The target was phosphoenolpyruvate--glycerone phosphotransferase from Eubacteriales: MVGIVIVSHSEKIAEGVKEVAEQMVPEVKIYSAGGTDDGRIGTDAMKISAAIENAFDKDGVILLFDLGSSLMNAEMAIEFLDEDIKSKVEIIDAPLVEGTIVTAVYASMNKTIEEIKDNLKSMSLNKY

The starting design was a 72-residue minibinder: SLSPADLRLLRYRDIVLDLIDRAKTVAQVRKFEKGFLPMAQSMKAQVDPGVRERAVQQIRDAAAGRIAQLRQ

Structure prediction before any mutation:
Amino acid sequence: MVGIVIVSHSEKIAEGVKEVAEQMVPEVKIYSAGGTDDGRIGTDAMKISAAIENAFDKDGVILLFDLGSSLMNAEMAIEFLDEDIKSKVEIIDAPLVEGTIVTAVYASMNKTIEEIKDNLKSMSLNKY
Amino acid sequence: SLSPADLRLLRYRDIVLDLIDRAKTVAQVRKFEKGFLPMAQSMKAQVDPGVRERAVQQIRDAAAGRIAQLRQ
Repeated sequence: MVGIVIVSHSEKIAEGVKEVAEQMVPEVKIYSAGGTDDGRIGTDAMKISAAIENAFDKDGVILLFDLGSSLMNAEMAIEFLDEDIKSKVEIIDAPLVEGTIVTAVYASMNKTIEEIKDNLKSMSLNKY
Repeated sequence: SLSPADLRLLRYRDIVLDLIDRAKTVAQVRKFEKGFLPMAQSMKAQVDPGVRERAVQQIRDAAAGRIAQLRQ
């Protein structure tokens, strides 16, 4: 099953989105990576990298993010991963809440990262 | 002047410099340095060579300095 990581400037936002998605899709593997390492507003590439490793299995991981300013830490977090994990991680530009829920539903149906990515294209916000 | 691509590289550098400064082990420092170098190389065509070379050297120097601190 594809794992999900929620990247946000706020730990509370990331946890809230995770809770909503888990209520709708209880079997989904979702990890939050919100805020800095000391709980302040921001992002932390080490938290994101650890969350990816926790979410990872053979099917890979999808990252969703709140704002374009989260992207740079997410990209660096991916660079810290072993190559076999790194090649199976995708950052997807979609609305954080709706995109996470849609991703969770497709992940629970054993869809691949590519299939999920294709289904999310129409939701892009161009946050890049 | 710095181009948008130059600025993006320097922002990645700043992320990695902060991680190196907060690193608790030599292994972490080497991981962070290792992560920056391929990133900088992938931007080679877009970034001024002098900007890229200086950023890479800053990361290497910070890594060496932090490793020295951790081994004391």

The site was a mostly helical surface where the target's Met46, Met72, Met76 and Phe80 formed a hydrophobic patch. Around it lay the acidic Glu75 and Glu79, along with the loop residues Asp37 and Asp44. The binder covered the site with its first two helices.

All structures and binding changes here were computed by prediction, and none was measured. Each mutant was made from and compared with the template, meaning the best design up to that point.

## Mutant 1: Leu19→Trp

Leu19, on the binder's first helix, rested against the target's Met46 and Phe80. With tryptophan in its place, predicted affinity fell sharply, and the edit was dropped. The mutant could not be placed reliably on the target, so its contacts were unknown. The indole was probably too large for the space beside those two side chains.

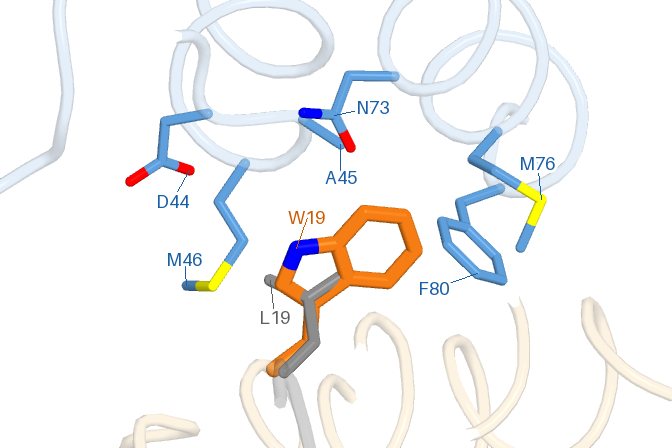
Leu19→Trp, with the old side chain in gray, the new one in orange, and target residues including Met46, Met76 and Phe80 in blue. Dashes in these pictures mark polar contacts in a single prediction; the discussion ignores those that don't recur across predictions.

## Mutant 2: Lys31→Tyr

On the binder's second helix, Lys31 lay against the target's Phe80. The tyrosine mutant was predicted to bind far worse and was set aside. No dependable binding geometry emerged. An aromatic ring can pair well with phenylalanine, but this position may have needed lysine's flexibility or positive charge.

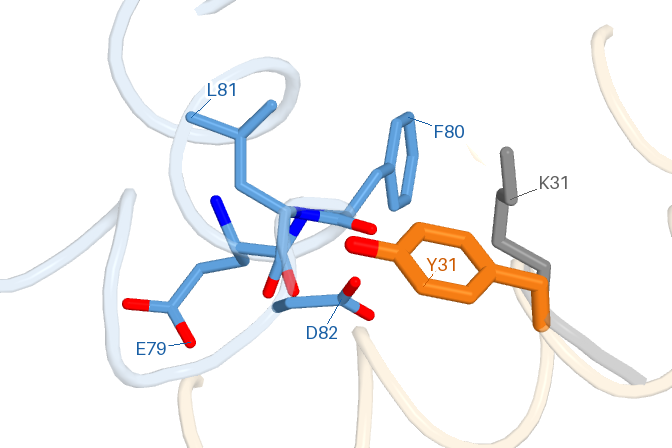
Lys31→Tyr laid onto the template's pose, near the target's Glu79, Phe80 and Asp82.

## Mutant 3: Lys31→Arg

Arginine replaced the same binder lysine beside the target's Phe80. The modelled interaction got weaker, so lysine stayed. The new contacts were uncertain, but the loss was smaller than with tyrosine. That suggested the positive charge was useful, while the broad guanidinium group fitted less well than lysine's small amine.

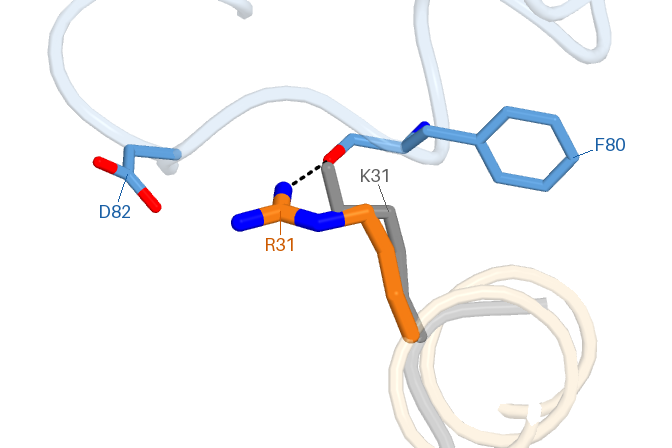
Lys31→Arg beside the target's Phe80 and Asp82.

## Mutant 4: Val16→Glu

Val16 in the binder's first helix touched the target's Met76. Glutamate brought a large fall in predicted affinity and was not kept. The complex was too uncertain to interpret in detail. A likely problem was the cost of stripping water from a carboxylate to set it against methionine, on an already acidic surface.

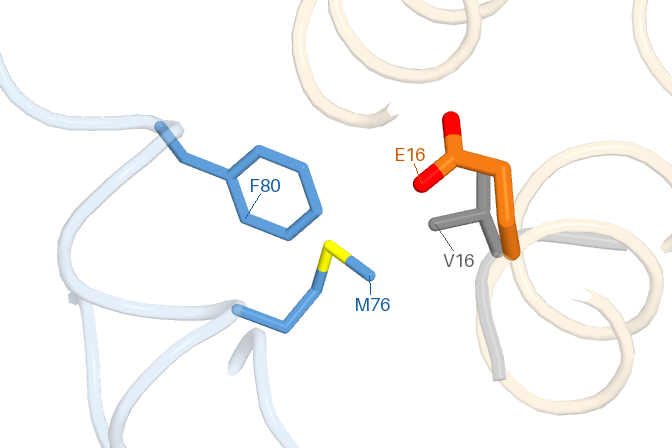
Val16→Glu with the target's Met76 and Phe80.

## Mutant 5: Tyr12→Phe

The binder's Tyr12, also in the first helix, lay across the target's Met72, Glu75 and Met76 and hydrogen-bonded to Glu75. With phenylalanine, the modelled interaction got much weaker, and tyrosine was retained. Although no trustworthy pose resulted, the edit removed only the hydroxyl, which pointed to the bond with Glu75 as an important anchor.

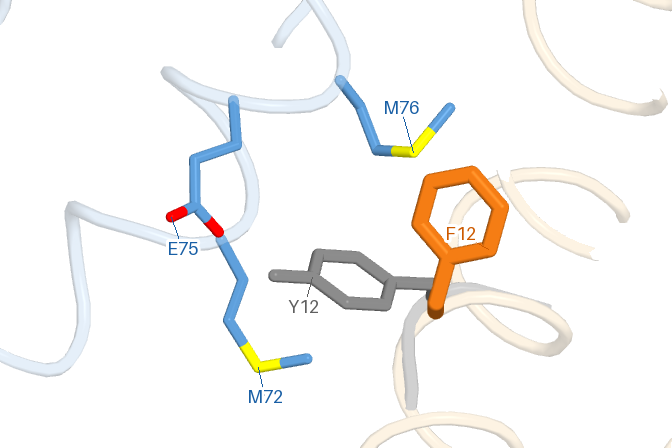
Tyr12→Phe superimposed on the template's pose, with the target's Met72, Glu75 and Met76.

## Mutant 6: Ile15→Leu

Ile15 on the binder's first helix sat among the target's Met72, Asn73 and Met76. The leucine version was predicted to bind far worse and was discarded. Its placement was unresolved. The two residues are equal in size and similarly hydrophobic, so the position of the branch probably mattered for the fit.

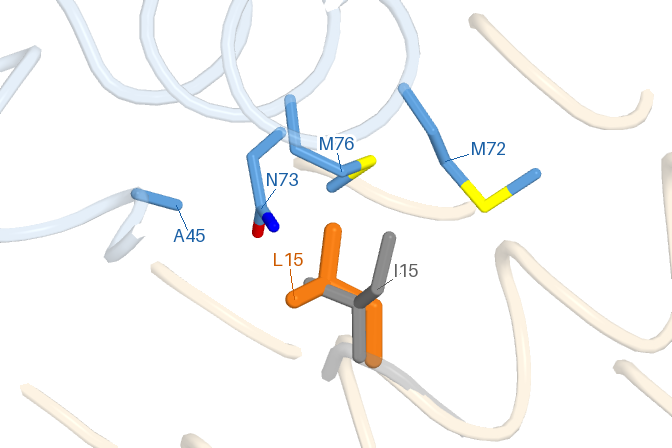
Ile15→Leu among the target's Ala45, Met72, Asn73 and Met76.

## Mutant 7: Phe32→Ile

From the binder's second helix, Phe32 pressed against the target's Met46 and Phe80. Predicted affinity fell steeply with isoleucine, leaving the template unchanged. No new contacts could be assigned with confidence. A branched aliphatic side chain presumably could not reproduce the reach and flat face of the phenyl ring.

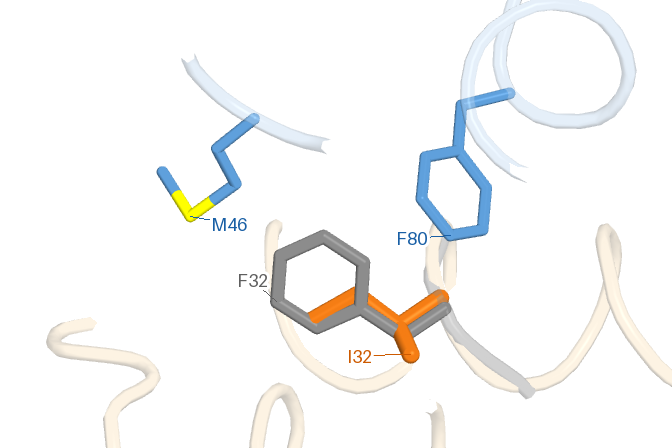
Phe32→Ile laid onto the template's pose, beside the target's Met46 and Phe80.

## Mutant 8: Phe32→Val

Valine was next to replace the binder's ring against the target's Met46 and Phe80. This mutant was predicted to bind worse and was also dropped. Loss of the ring's packing was again a plausible cause. Without a reliable pose, the contacts could not explain why valine cost less than isoleucine.

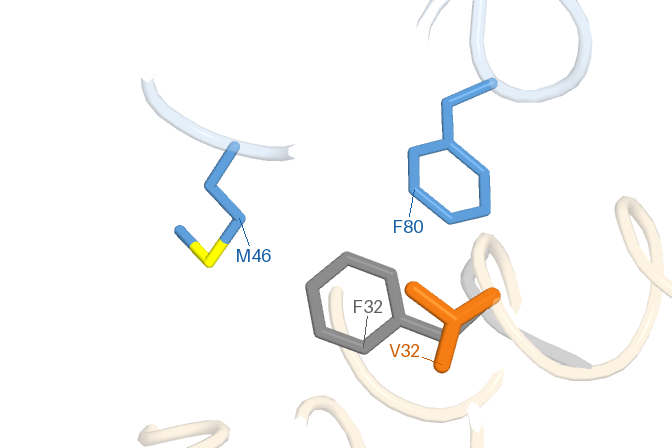
Phe32→Val overlaid on the template's pose, with the target's Met46 and Phe80.

## Mutant 9: Gly35→Arg

Gly35, in the binder's second helix, only grazed the target's Met76, Glu79 and Phe80. Arginine made the modelled interaction far weaker, so glycine remained. The mutant had no well-defined docking position. Glycine probably let the helix approach the target closely, leaving no room for a long side chain, even one complementary in charge to Glu79.

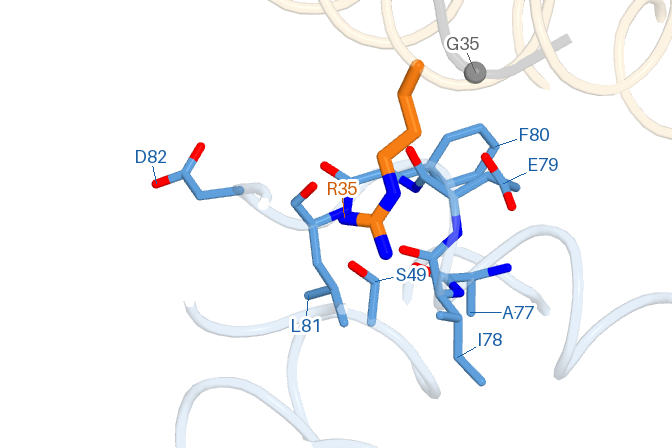
Gly35→Arg laid onto the template's pose, near target residues including Glu79 and Phe80.

## Mutant 10: Lys31→Val

This edit put valine where the binder's Lys31 met the target's Phe80. A large drop in predicted affinity followed, and the template stood. The binding geometry was again uncertain. Both uncharged replacements had fared worse than arginine, consistent with a preference for a long, flexible, positive side chain.

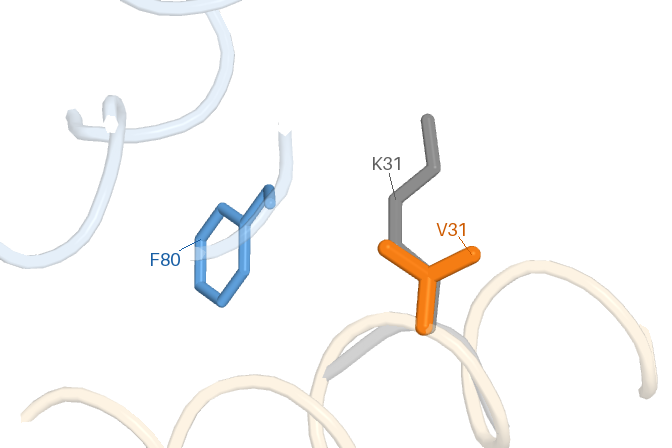
Lys31→Val superimposed on the template's pose, next to the target's Phe80.

## Mutant 11: Arg22→Asn

Arg22 on the binder's first helix formed salt bridges with the target's Asp37 and Asp44. With asparagine, the design was predicted to bind much worse, and arginine stayed. No convincing complex was obtained. Being short and neutral, asparagine could not form those salt bridges, which likely helped secure the helix beside the hydrophobic patch.

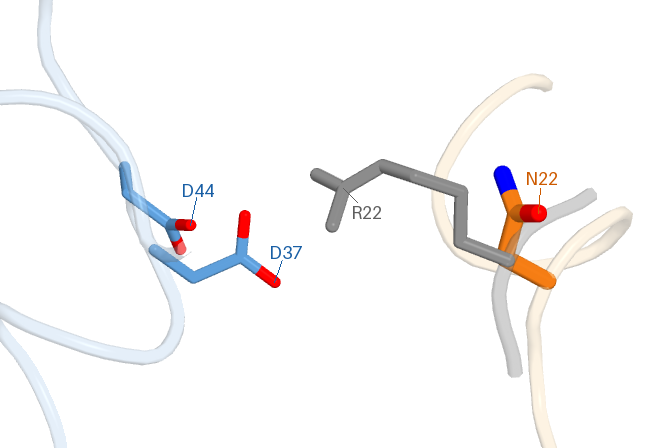
Arg22→Asn with the target's Asp37 and Asp44.

## Mutant 12: Phe32→Trp

The binder's Phe32, in contact with the target's Met46 and Phe80, was changed to tryptophan. Predicted affinity fell, and the edit was left behind. The indole's contacts could not be established. Since one larger aromatic and two smaller aliphatic residues had all lost ground, the position seemed to suit phenylalanine's particular size and shape.

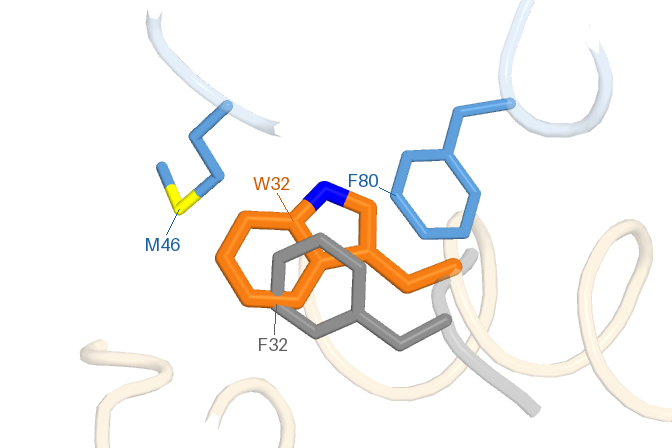
Phe32→Trp overlaid on the template's pose, beside the target's Met46 and Phe80.

## Mutant 13: Pro38→Ser

Pro38 sat within the binder's second helix and made only marginal contact with the target's Glu79. With serine, predicted affinity rose sharply, and this mutant became the template. Ser38 hydrogen-bonded to Glu79, something proline's side chain cannot do. Removing proline may also have relaxed the helix by restoring a backbone amide hydrogen, but this edit could not separate the two effects.

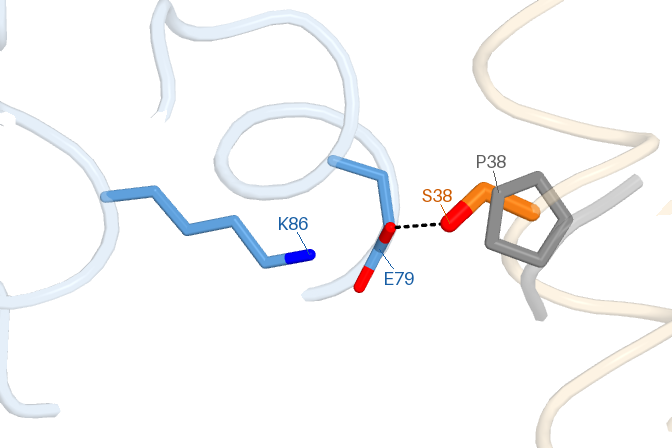
Pro38→Ser with the target's Glu79 and Lys86.

## Mutant 14: Ile15→Tyr

In the template now carrying Ser38, Ile15 still contacted the target's Met72, Asn73 and Met76. The modelled interaction got far weaker with tyrosine, so isoleucine was kept. The mutant could not be positioned with any certainty. The bulky ring probably overfilled a spot where even leucine's different shape had been poorly tolerated.

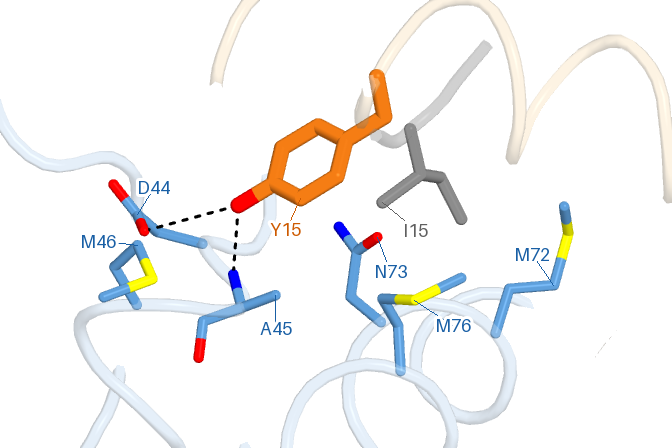
Ile15→Tyr amid target residues including Met46, Met72, Asn73 and Met76.

## Mutant 15: Ser42→Lys

Ser42, one turn beyond Ser38 on the binder's second helix, had no consistent contact with the target. The lysine mutant was predicted to bind better, and the edit joined Ser38 in the template. Lys42 lay against the target's Glu79 and formed a salt bridge with it. Its length and charge apparently let it engage a carboxylate that serine could not reach from this position.

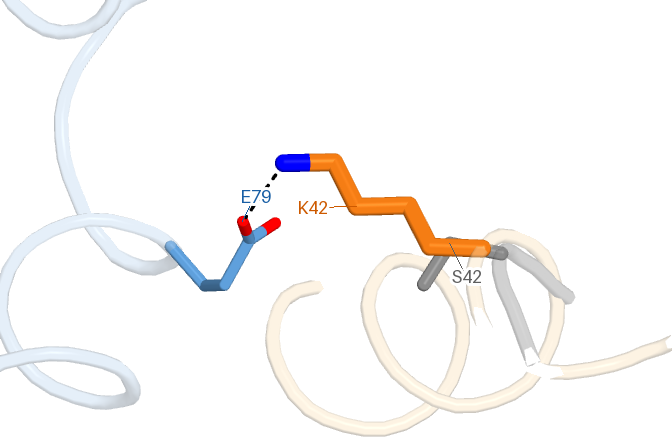
Ser42→Lys beside the target's Glu79.

## Mutant 16: Leu19→Val

In the current template, the binder's Leu19 rested on the target's Phe80 alone. Valine strengthened the modelled interaction and was carried forward with Ser38 and Lys42. Val19 touched both Met46 and Phe80. Elsewhere, the binder's Val16 gained contact with the target's Phe80, while Tyr12 lost its packing against the target's Glu75 but kept the hydrogen bond. The smaller side chain may have let the first helix settle more snugly, in keeping with tryptophan's poor showing here.

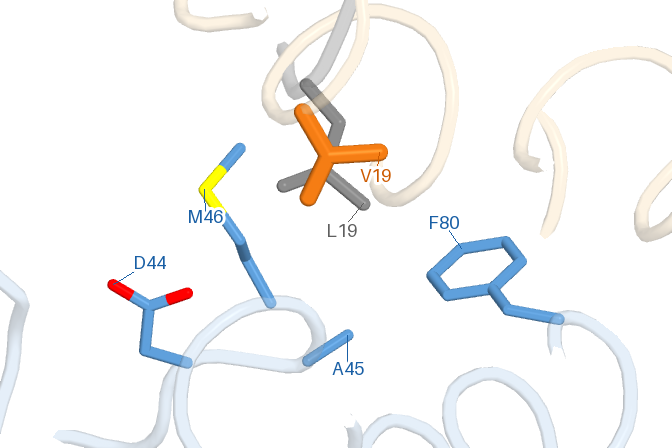
Leu19→Val with the target's Asp44, Ala45, Met46 and Phe80.

## Mutant 17: Gly35→Leu

Leucine replaced the binder's Gly35, which still just brushed the target's Met76, Glu79 and Phe80. Predicted affinity fell a long way, and the edit was rejected. There was no reliable pose to inspect. A charged and a hydrophobic side chain had now both been costly here, making lack of space the likeliest reason.

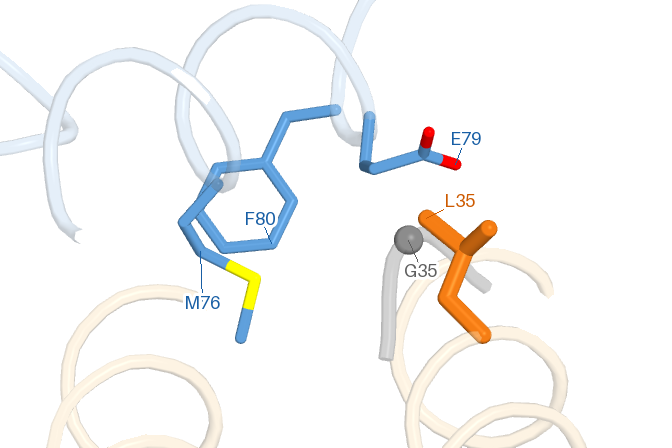
Gly35→Leu near the target's Met76, Glu79 and Phe80.

## Mutant 18: Lys42→Arg

The binder's Lys42 lay along the target's Glu79 and formed a salt bridge with it, close to the like charge of the target's Lys86. Arginine left predicted affinity essentially unchanged, so the template kept lysine. Arg42 preserved the salt bridge, though it lost both the packing against Glu79 and the close approach to Lys86. A positive charge within reach of Glu79 seemed to matter more than which residue supplied it.

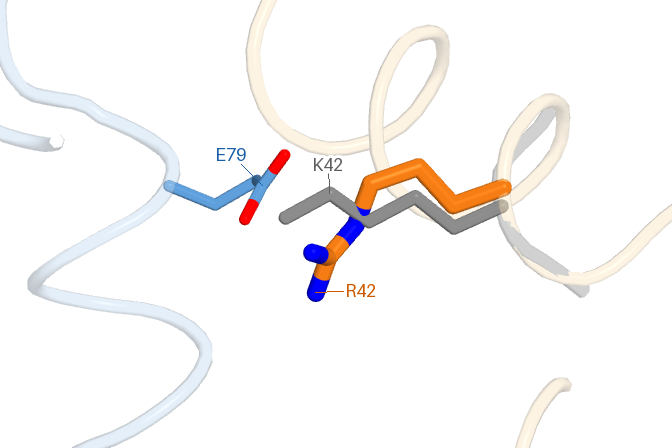
Lys42→Arg beside the target's Glu79.

## The final design and what the target wanted

The best design carried Leu19→Val/Pro38→Ser/Ser42→Lys and was predicted to bind far better than the start: SLSPADLRLLRYRDIVLDVIDRAKTVAQVRKFEKGFLSMAQKMKAQVDPGVRERAVQQIRDAAAGRIAQLRQ

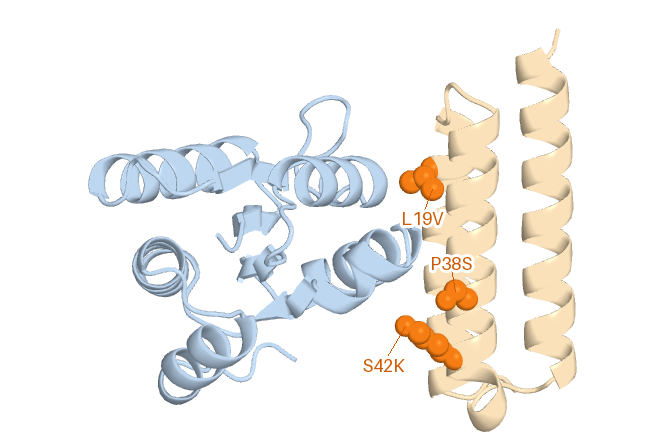
The whole final complex, with the target in pale blue, the binder in pale orange, and the side chains that differ from the start as orange spheres.

The predictions favored a closely fitted hydrophobic center. The binder's Ile15 and Val16 met the target's Met76, while its Val19 and Phe32 covered the target's Met46 and Phe80. Shape appeared to count as well as hydrophobicity: isoleucine outranked leucine at 15, valine outranked leucine at 19, and phenylalanine outranked every replacement at 32. The binder's Arg11 and Met39 also touched the patch, but neither was varied.

Around that center, the predictions favored hydrogen-bond donors and positive charges facing the target's acids. In the final model, the binder's Tyr12 bonded to Glu75, and its Arg22 bridged Asp37 and Asp44. Its Lys31 paired with the target's Glu53 while resting on Phe80, which may explain the preference for a positive residue there. The target's Glu79 was engaged by both Ser38 and Lys42, with arginine about as good at 42.

The things to avoid, by these predictions, were bulky side chains in place of the binder's Gly35, larger rings at 15, 19 or 32, an acid at 16, proline at 38, and removal of the hydroxyl at 12 or the positive charge at 22 or 31.